User: The target is the twitching motility protein PilT from Leptospira: MKVLVDTSVWIDHLRTPDLELIELLKQGLVLQHPFVIGELSLGRIQNKSDFLNNLRQLPESKIATHKEVFQFAEIRSLASSGIGWIDAHLLASCVISRSSLFTKDKSLRRTAESLSLHVQTKS

The starting nanobody is: ELQLVESGGGLVQAGGSLTVSCAASGFTFSINAMGWSRQAPGKERELVAAIAVFNVIDYADTVKGRFTISRDNAKNTLYLQMNSLKPEDTAMYYCAAARTDGDLLDPSAYDYWGQGTQVTVSG

Folding the sequences together gives this model.
């Protein structure tokens, strides 16, 4: 199953290499998302141009329209989940792509788990 | 169109070392991963080493610790340094490249293949 990796995981990986992420990359399972690339582009990252270029070479997740994310958030009652709009976009992309989400953000992880979308990892 | 040309094969004594290289040219699209496979007579192709975006590297267990893959992006050249060679390493060695995602050690993940260079280990 493909895995969409959010900003929190990429940032943490840049500080301390994440063995789970490396294994997913070895298996060709990692998807990128334009909104995650966008968030990372606004951050302070060492060797940012090279890092973003590597991200763009990964397969892209399917992208939900604004209307689709609005409907998804309403149907799944996401308003009280403590997640942001970009987080809702990532979850919707996982549904459309039939992928899991890998995140280290506690609110997003809890929401993904409740939707059965969080990646099952062996650690 | 992507072309892969291997070189550096030859005859070497058991316990010896050899480096093979692969020149890549003519690409007009993103390459997610490159790798080295080998095929001995009567055997299936086997990916022995691969390198992907973010310098993610994987090795088959049969060569781990003895073979080292590397890439020179400025020269578009892939290398395989083979140390402690054994007679069972005798094979045709092929350079491969993947545009799409897939397990790095799965030959079916690779879209482009070179013509091969023969490595023969005597003794």
């Amino acid at each position: 199953m493909k895995v969409l990796v959010d900003t929190s995981v990429w940032i943490d990986h840049l500080r301390t290499p994440d063995l789970e992420l490396i294994e997913l990359l070895k298996q060709g399972l990692v998807l990128q998302h334009p909104f995650v690339i966008g968030e990372l582009s606004l951050g302070r990252i060492q060797n940012k141009s090279d890092f973003l270029n590597n991200l763009r070479q990964l397969p892209e997740s399917k992208i939900a329209t604004h209307k689709e994310v609005f409907q998804f958030a309403e149907i799944r009652s996401l308003a009280s989940s403590g997640i942001g709009w970009i987080d809702a976009h990532l979850l919707a992309s996982c549904v459309i792509s039939r992928s899991s989400l890998f995140t280290k953000d506690k609110s997003l992880r809890r929401t993904a788990e409740s939707l059965s979308l969080h990646v099952q990892t062996k650690s | 169109e992507l072309q892969l040309v291997e070189s550096g094969g030859g005859l070497v004594q058991a316990g010896g070392s050899l480096t093979v290289s692969c020149a890549a040219s003519g690409f007009t699209f993103s390459i997610n991963a490159m790798g080295w496979s080998r095929q001995a007579p009567g055997k299936e192709r086997e990916l022995v080493a691969a390198i992907a975006v973010f310098n993610v590297i994987d090795y088959a267990d049969t060569v781990k610790g003895r073979f080292t893959i590397s890439r020179d992006n400025a020269k578009n050249t892939l290398y395989l340094q083979m140390n402690s060679l054994k007679p069972e390493d005798t094979a045709m060695y092929y350079c491969a490249a993947a545009r799409t995602d897939g397990d790095l050690l799965d030959p079916s993940a690779y879209d482009y293949w070179g013509q091969g260079t023969q490595v023969t280990v005597s003794g």

Where do they meet?

Expert: At a mostly helical patch. With each chain numbered sequentially, rather than by an antibody scheme, the binder's CDR2 sets F54 among target W10, L25, F51, N54, L55 and L58. Binder V53 rests against target N54 and Q57, binder V56 against target L25 and K26, and binder D58 forms a salt bridge with that lysine.

In CDR3, D101 pairs with target K2 and lies against target G28 and P59, while binder D103 and L104 make backbone hydrogen bonds to target Q27 and K26, respectively. All structures and binding effects here are computed, with nothing measured at the bench.

User: What does the swap V53→Q do in CDR2?

Expert: It comes out far behind the start in the prediction. Valine lies against target N54 and Q57, whereas glutamine leaves the binder without a reliable placement. A longer, polar side chain may be a poor substitute for compact packing here.

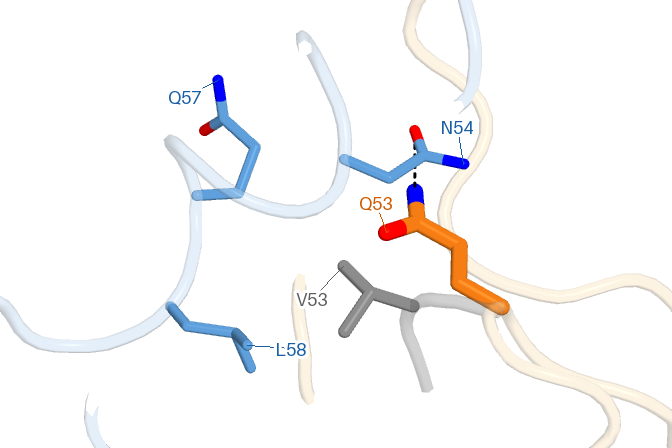
Binder V53→Q is shown near target N54, Q57 and L58, with the old side chain gray, the new one orange and target residues blue. Only one of the repeated predictions is pictured each time, with dashes for its possible hydrogen bonds; some don't hold up in repeat predictions, and the text doesn't count them.

User: And D103→R in CDR3?

Expert: This swap is predicted to be strongly beneficial, and the candidate becomes the working design. Aspartate meets target Q27 through a backbone hydrogen bond; arginine both hydrogen-bonds to Q27 and packs against it. Its long side chain probably supplies contact surface that aspartate lacks.

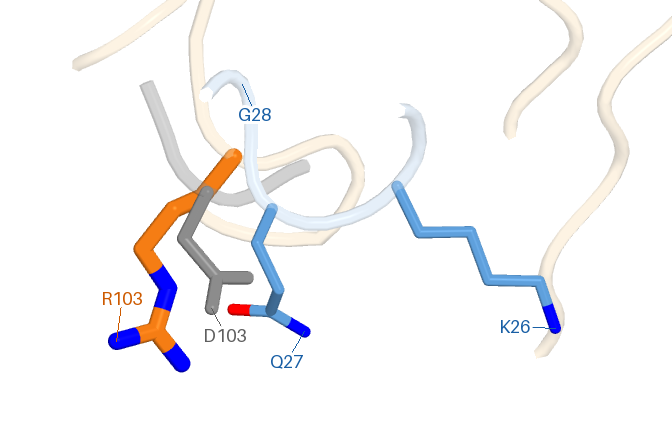
Binder D103→R is shown with target K26, Q27 and G28.

User: With R103 in place, how does A109→G fare?

Expert: It comes out behind in the prediction, so alanine stays. Neither residue at this CDR3 position keeps contact with the target, so the contacts offer no explanation. Glycine might loosen the loop.

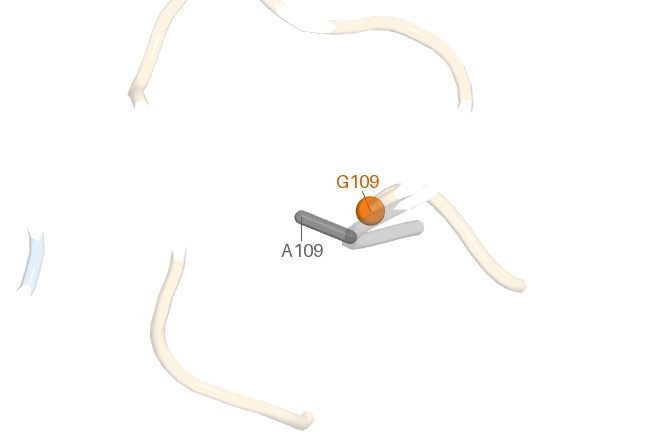
Binder A109→G is shown with no target residue close enough to draw.

User: What about V53→P together with V56→I?

Expert: The pair is predicted to be strongly deleterious. Proline keeps target N54 but loses Q57, while isoleucine touches target L25 and K26 as valine does. The binder shifts: its F54 gains a backbone hydrogen bond to target H13, but its D58 stops packing against target K26, and its D101 leaves target G28 and P59. Neither swap can be blamed alone.

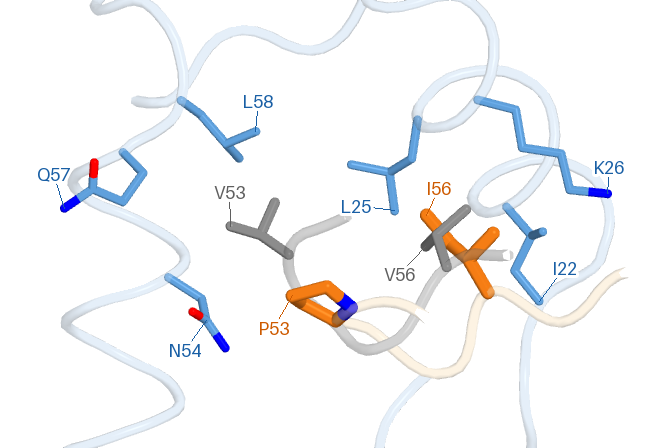
Binder V53→P and V56→I appear with target I22, L25, K26, N54, Q57 and L58.

User: How does D58→E in CDR2 compare?

Expert: The prediction puts it far behind the working design. Aspartate packs and forms a salt bridge with target K26, but no dependable complex emerges with glutamate. Since the charge is unchanged, the reach of the side chain seems to matter.

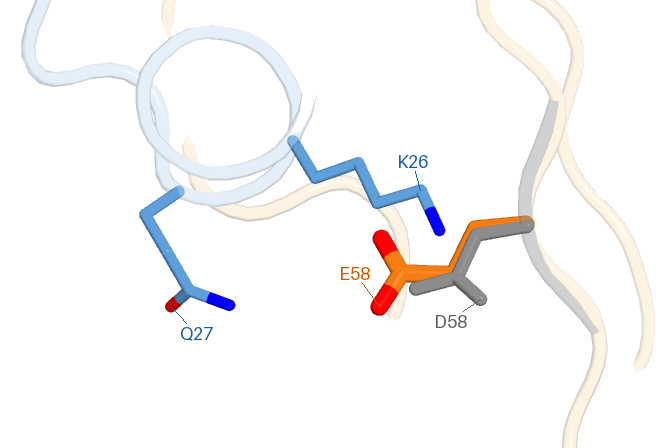
Binder D58→E is laid onto the earlier design's pose beside target K26 and Q27.

User: What happens with G102→Q in CDR3?

Expert: A strongly deleterious effect is predicted. Glycine only grazes target L25, K26, Q27 and G28, and with glutamine the binder's position becomes uncertain. There may be little room for a side chain where the loop passes the target.

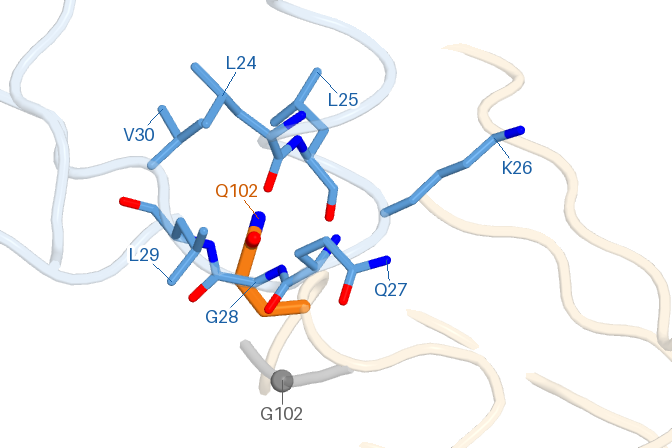
Binder G102→Q is laid onto the earlier design's pose near target L24 through V30.

User: And L104→Q, further along that loop?

Expert: This candidate falls far behind in the prediction. Leucine lies against target K26 while their backbones hydrogen-bond; glutamine yields no trustworthy arrangement. Either residue could make the backbone bond, which suggests that leucine's nonpolar packing is important.

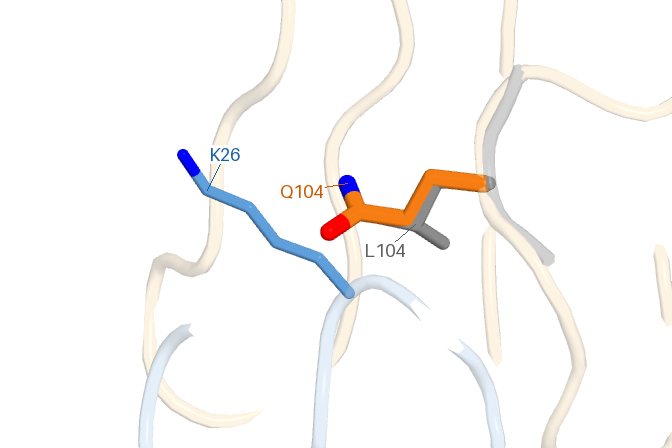
Binder L104→Q is laid onto the earlier design's pose next to target K26.

User: In CDR1, what does N32→Y do?

Expert: It is predicted to be highly deleterious. Asparagine brushes target Q57 and L58, and the tyrosine candidate cannot be placed with confidence. The large ring could crowd this edge of the interface.

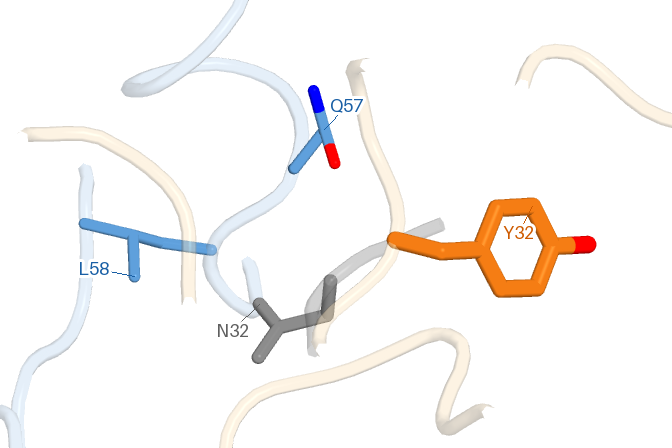
Binder N32→Y is shown with target Q57 and L58.

User: How about V53→T?

Expert: Threonine comes out far behind in the prediction. It retains valine's contact with target N54 but drops Q57. Binder F54 and I57 gain backbone hydrogen bonds to target H13 and K26, respectively, while binder D101 loses target G28. Threonine is close to valine in shape, so this position appears to prefer a nonpolar group to a hydroxyl.

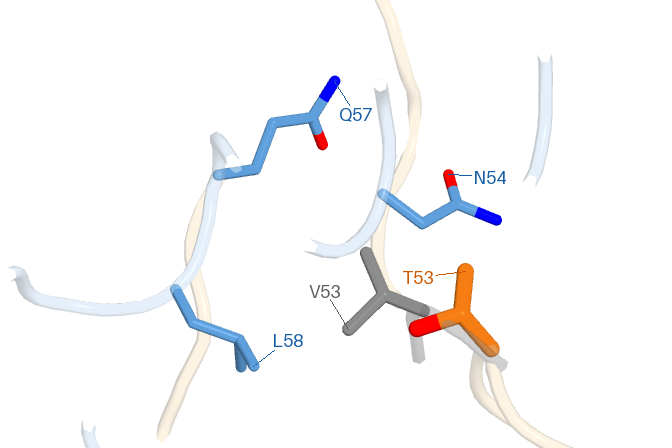
Binder V53→T appears beside target N54, Q57 and L58.

User: What is the outcome of F29→N in CDR1?

Expert: It is predicted to be strongly deleterious. Neither residue holds a target contact, yet the interface changes. Binder V53 loses its packing against target Q57, as does binder R103 against target Q27, while binder F54 and I57 gain backbone hydrogen bonds to target H13 and K26. The phenylalanine may support the binding loops from within the nanobody.

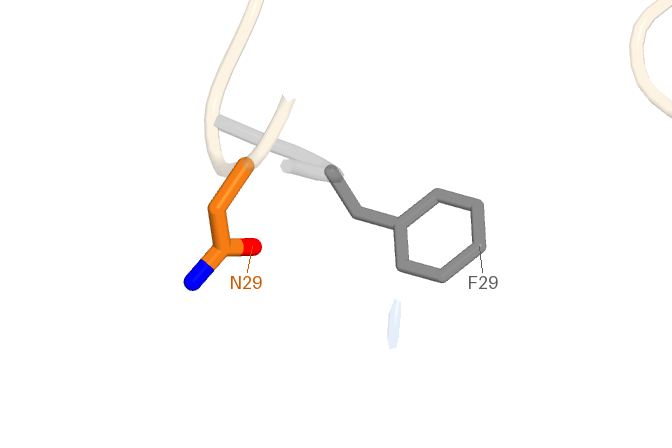
Binder F29→N is shown with the old binder laid onto the new pose and no target residue in range.

User: And F29→W?

Expert: That also lands far behind in the prediction. Phenylalanine has no lasting target contact to lose, but tryptophan leaves the docking unresolved. The contacts do not explain this; perhaps the larger ring fits poorly within the binder.

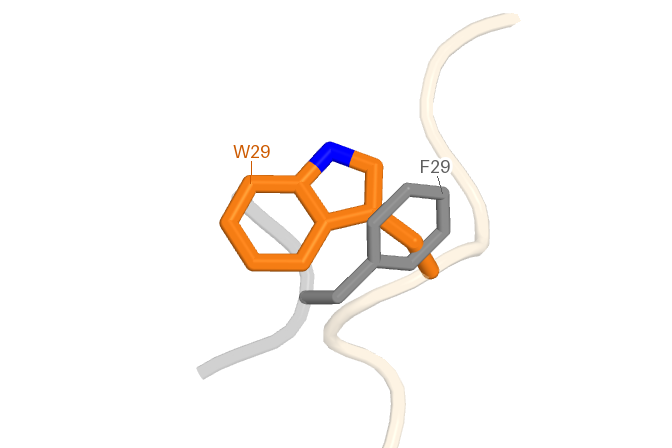
Binder F29→W appears with no target residue near enough to draw.

User: What about F29→S?

Expert: Serine is predicted to be highly deleterious too. Like phenylalanine, it makes no persistent target contact, but the binder moves. Its F54 gains a backbone hydrogen bond to target H13, its V53 loses target Q57, and its D101 loses target G28 and P59. Together, these swaps suggest a structural role suited to phenylalanine's size and shape.

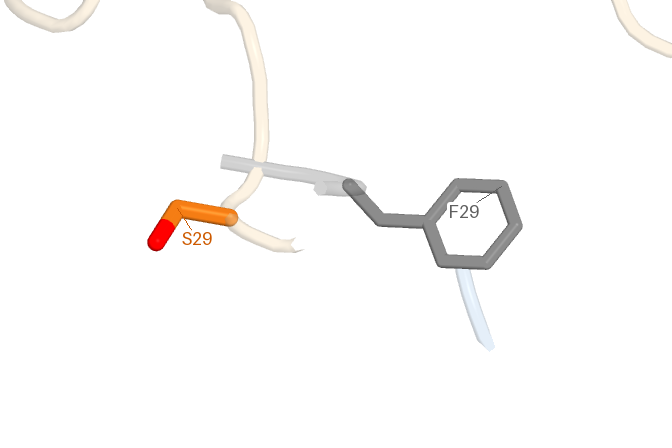
Binder F29→S is shown with the old binder laid onto the new pose and no target residue nearby.

User: How does G102→N fare?

Expert: It comes out far behind the working design in the prediction. Glycine's light touch on target L25 through G28 gives way to an uncertain placement. As with glutamine, the side chain may not fit, or the loop may need a backbone shape that glycine adopts more easily.

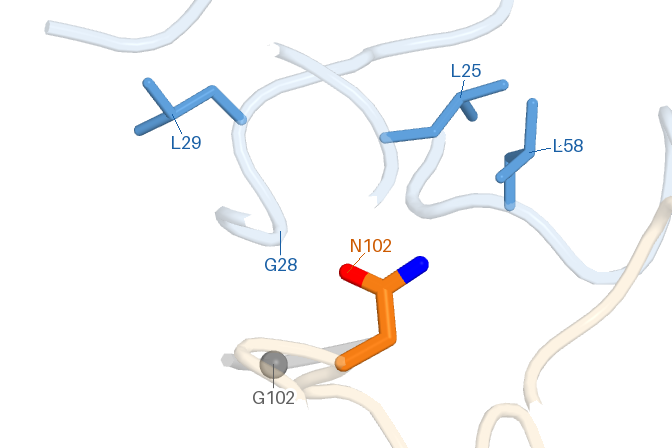
Binder G102→N is shown with target L25, G28, L29 and L58.

User: What if F54→W and D58→S are combined?

Expert: Together they are predicted to be strongly deleterious. The working design has phenylalanine in the target's hydrophobic patch and aspartate paired with target K26; this candidate has no convincing bound arrangement. Tryptophan may overfill the patch, and serine cannot form a salt bridge, but their effects cannot be separated.

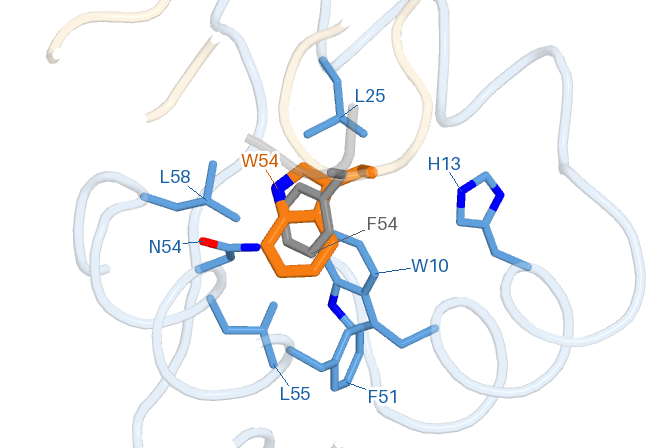
Binder F54→W appears among target W10, H13, L25, F51, N54, L55 and L58.

User: And V53→I with D101→P?

Expert: This candidate comes out ahead in the prediction, so both swaps join R103 in the working design. Isoleucine keeps target N54 but not Q57. Proline gives up aspartate's packing against target G28 and P59 and only skims Q57, while binder N32 now packs against that glutamine and hydrogen-bonds to it. Those new contacts may help, though neither swap can take sole credit.

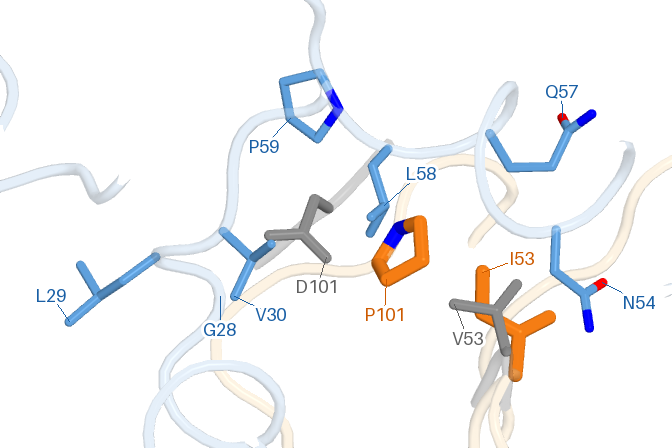
Binder V53→I and D101→P are shown with target G28, L29, V30, N54, Q57, L58 and P59.

User: From there, what does F54→H do?

Expert: It drops far behind in the prediction. Phenylalanine nestles among target W10, L25, F51, N54, L55 and L58, whereas histidine gives no reliable complex. A smaller, more polar ring probably suits these mostly hydrophobic neighbors poorly.

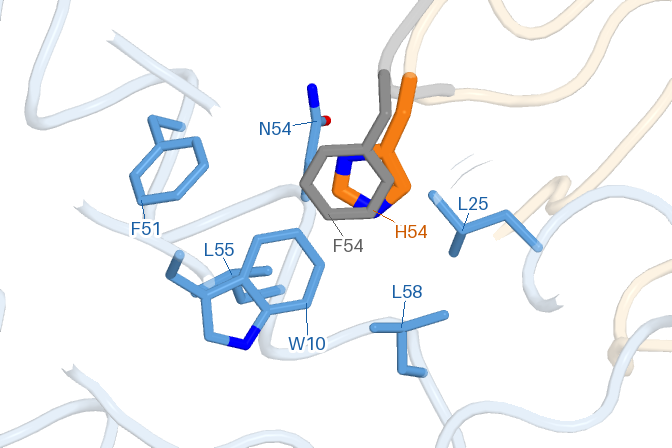
Binder F54→H appears among target W10, L25, F51, N54, L55 and L58.

User: How about P101→Y?

Expert: Tyrosine is predicted to be beneficial and enters the working design. Where proline just brushes target Q57, tyrosine packs against target L25, G28 and L58 and hydrogen-bonds to the backbone of L25. A ring tipped with a hydroxyl can serve both purposes, which apparently outweighs the loss of binder N32's hydrogen bond to target Q57.

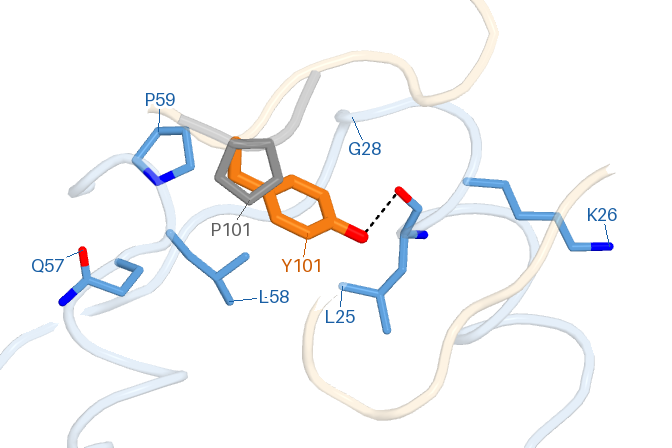
Binder P101→Y is shown with target L25, K26, G28, Q57, L58 and P59.

User: Which candidate is best overall?

Expert: The one carrying V53→I, D101→Y and D103→R relative to the start. It comes out far ahead of the start in the prediction, with a confidently modelled interface in which binder I53 touches both target N54 and Q57.

Its sequence is: ELQLVESGGGLVQAGGSLTVSCAASGFTFSINAMGWSRQAPGKERELVAAIAIFNVIDYADTVKGRFTISRDNAKNTLYLQMNSLKPEDTAMYYCAAARTYGRLLDPSAYDYWGQGTQVTVSG

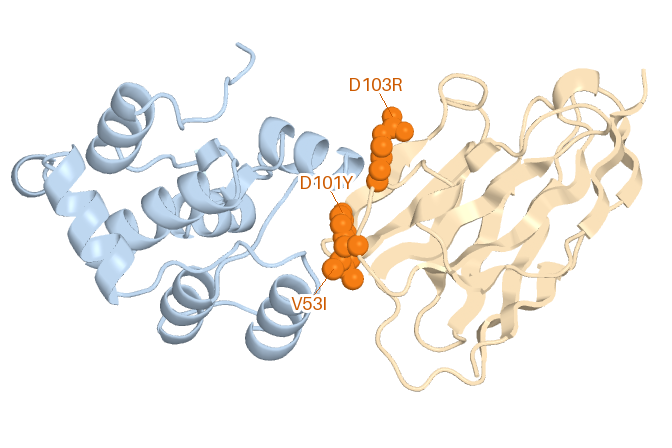
The final complex shows the target in pale blue and the binder in pale orange, with side chains that differ from the start as orange spheres.

User: What does this target want from a binder?

Expert: The predictions favor a phenylalanine at binder position 54, seated in the hydrophobic patch around target W10, L25, F51, L55 and L58, with branched nonpolar neighbors such as binder I53 and V56. Around target K26, they favor a short acidic side chain at binder 58 and a leucine at binder 104. In CDR3, they prefer residues that both pack and hydrogen-bond: tyrosine at 101, reaching target L25, and arginine at 103, against target Q27.

On the binder, they argue against polar replacements at 53, 54 or 104, a longer acid at 58, a bulky ring at 32 and amide side chains in place of G102. They also favor keeping F29 and A109, although neither steadily touches the target. An extra hydrogen bond is not enough by itself: several candidates gain one, lose packing elsewhere and come out far behind in the prediction.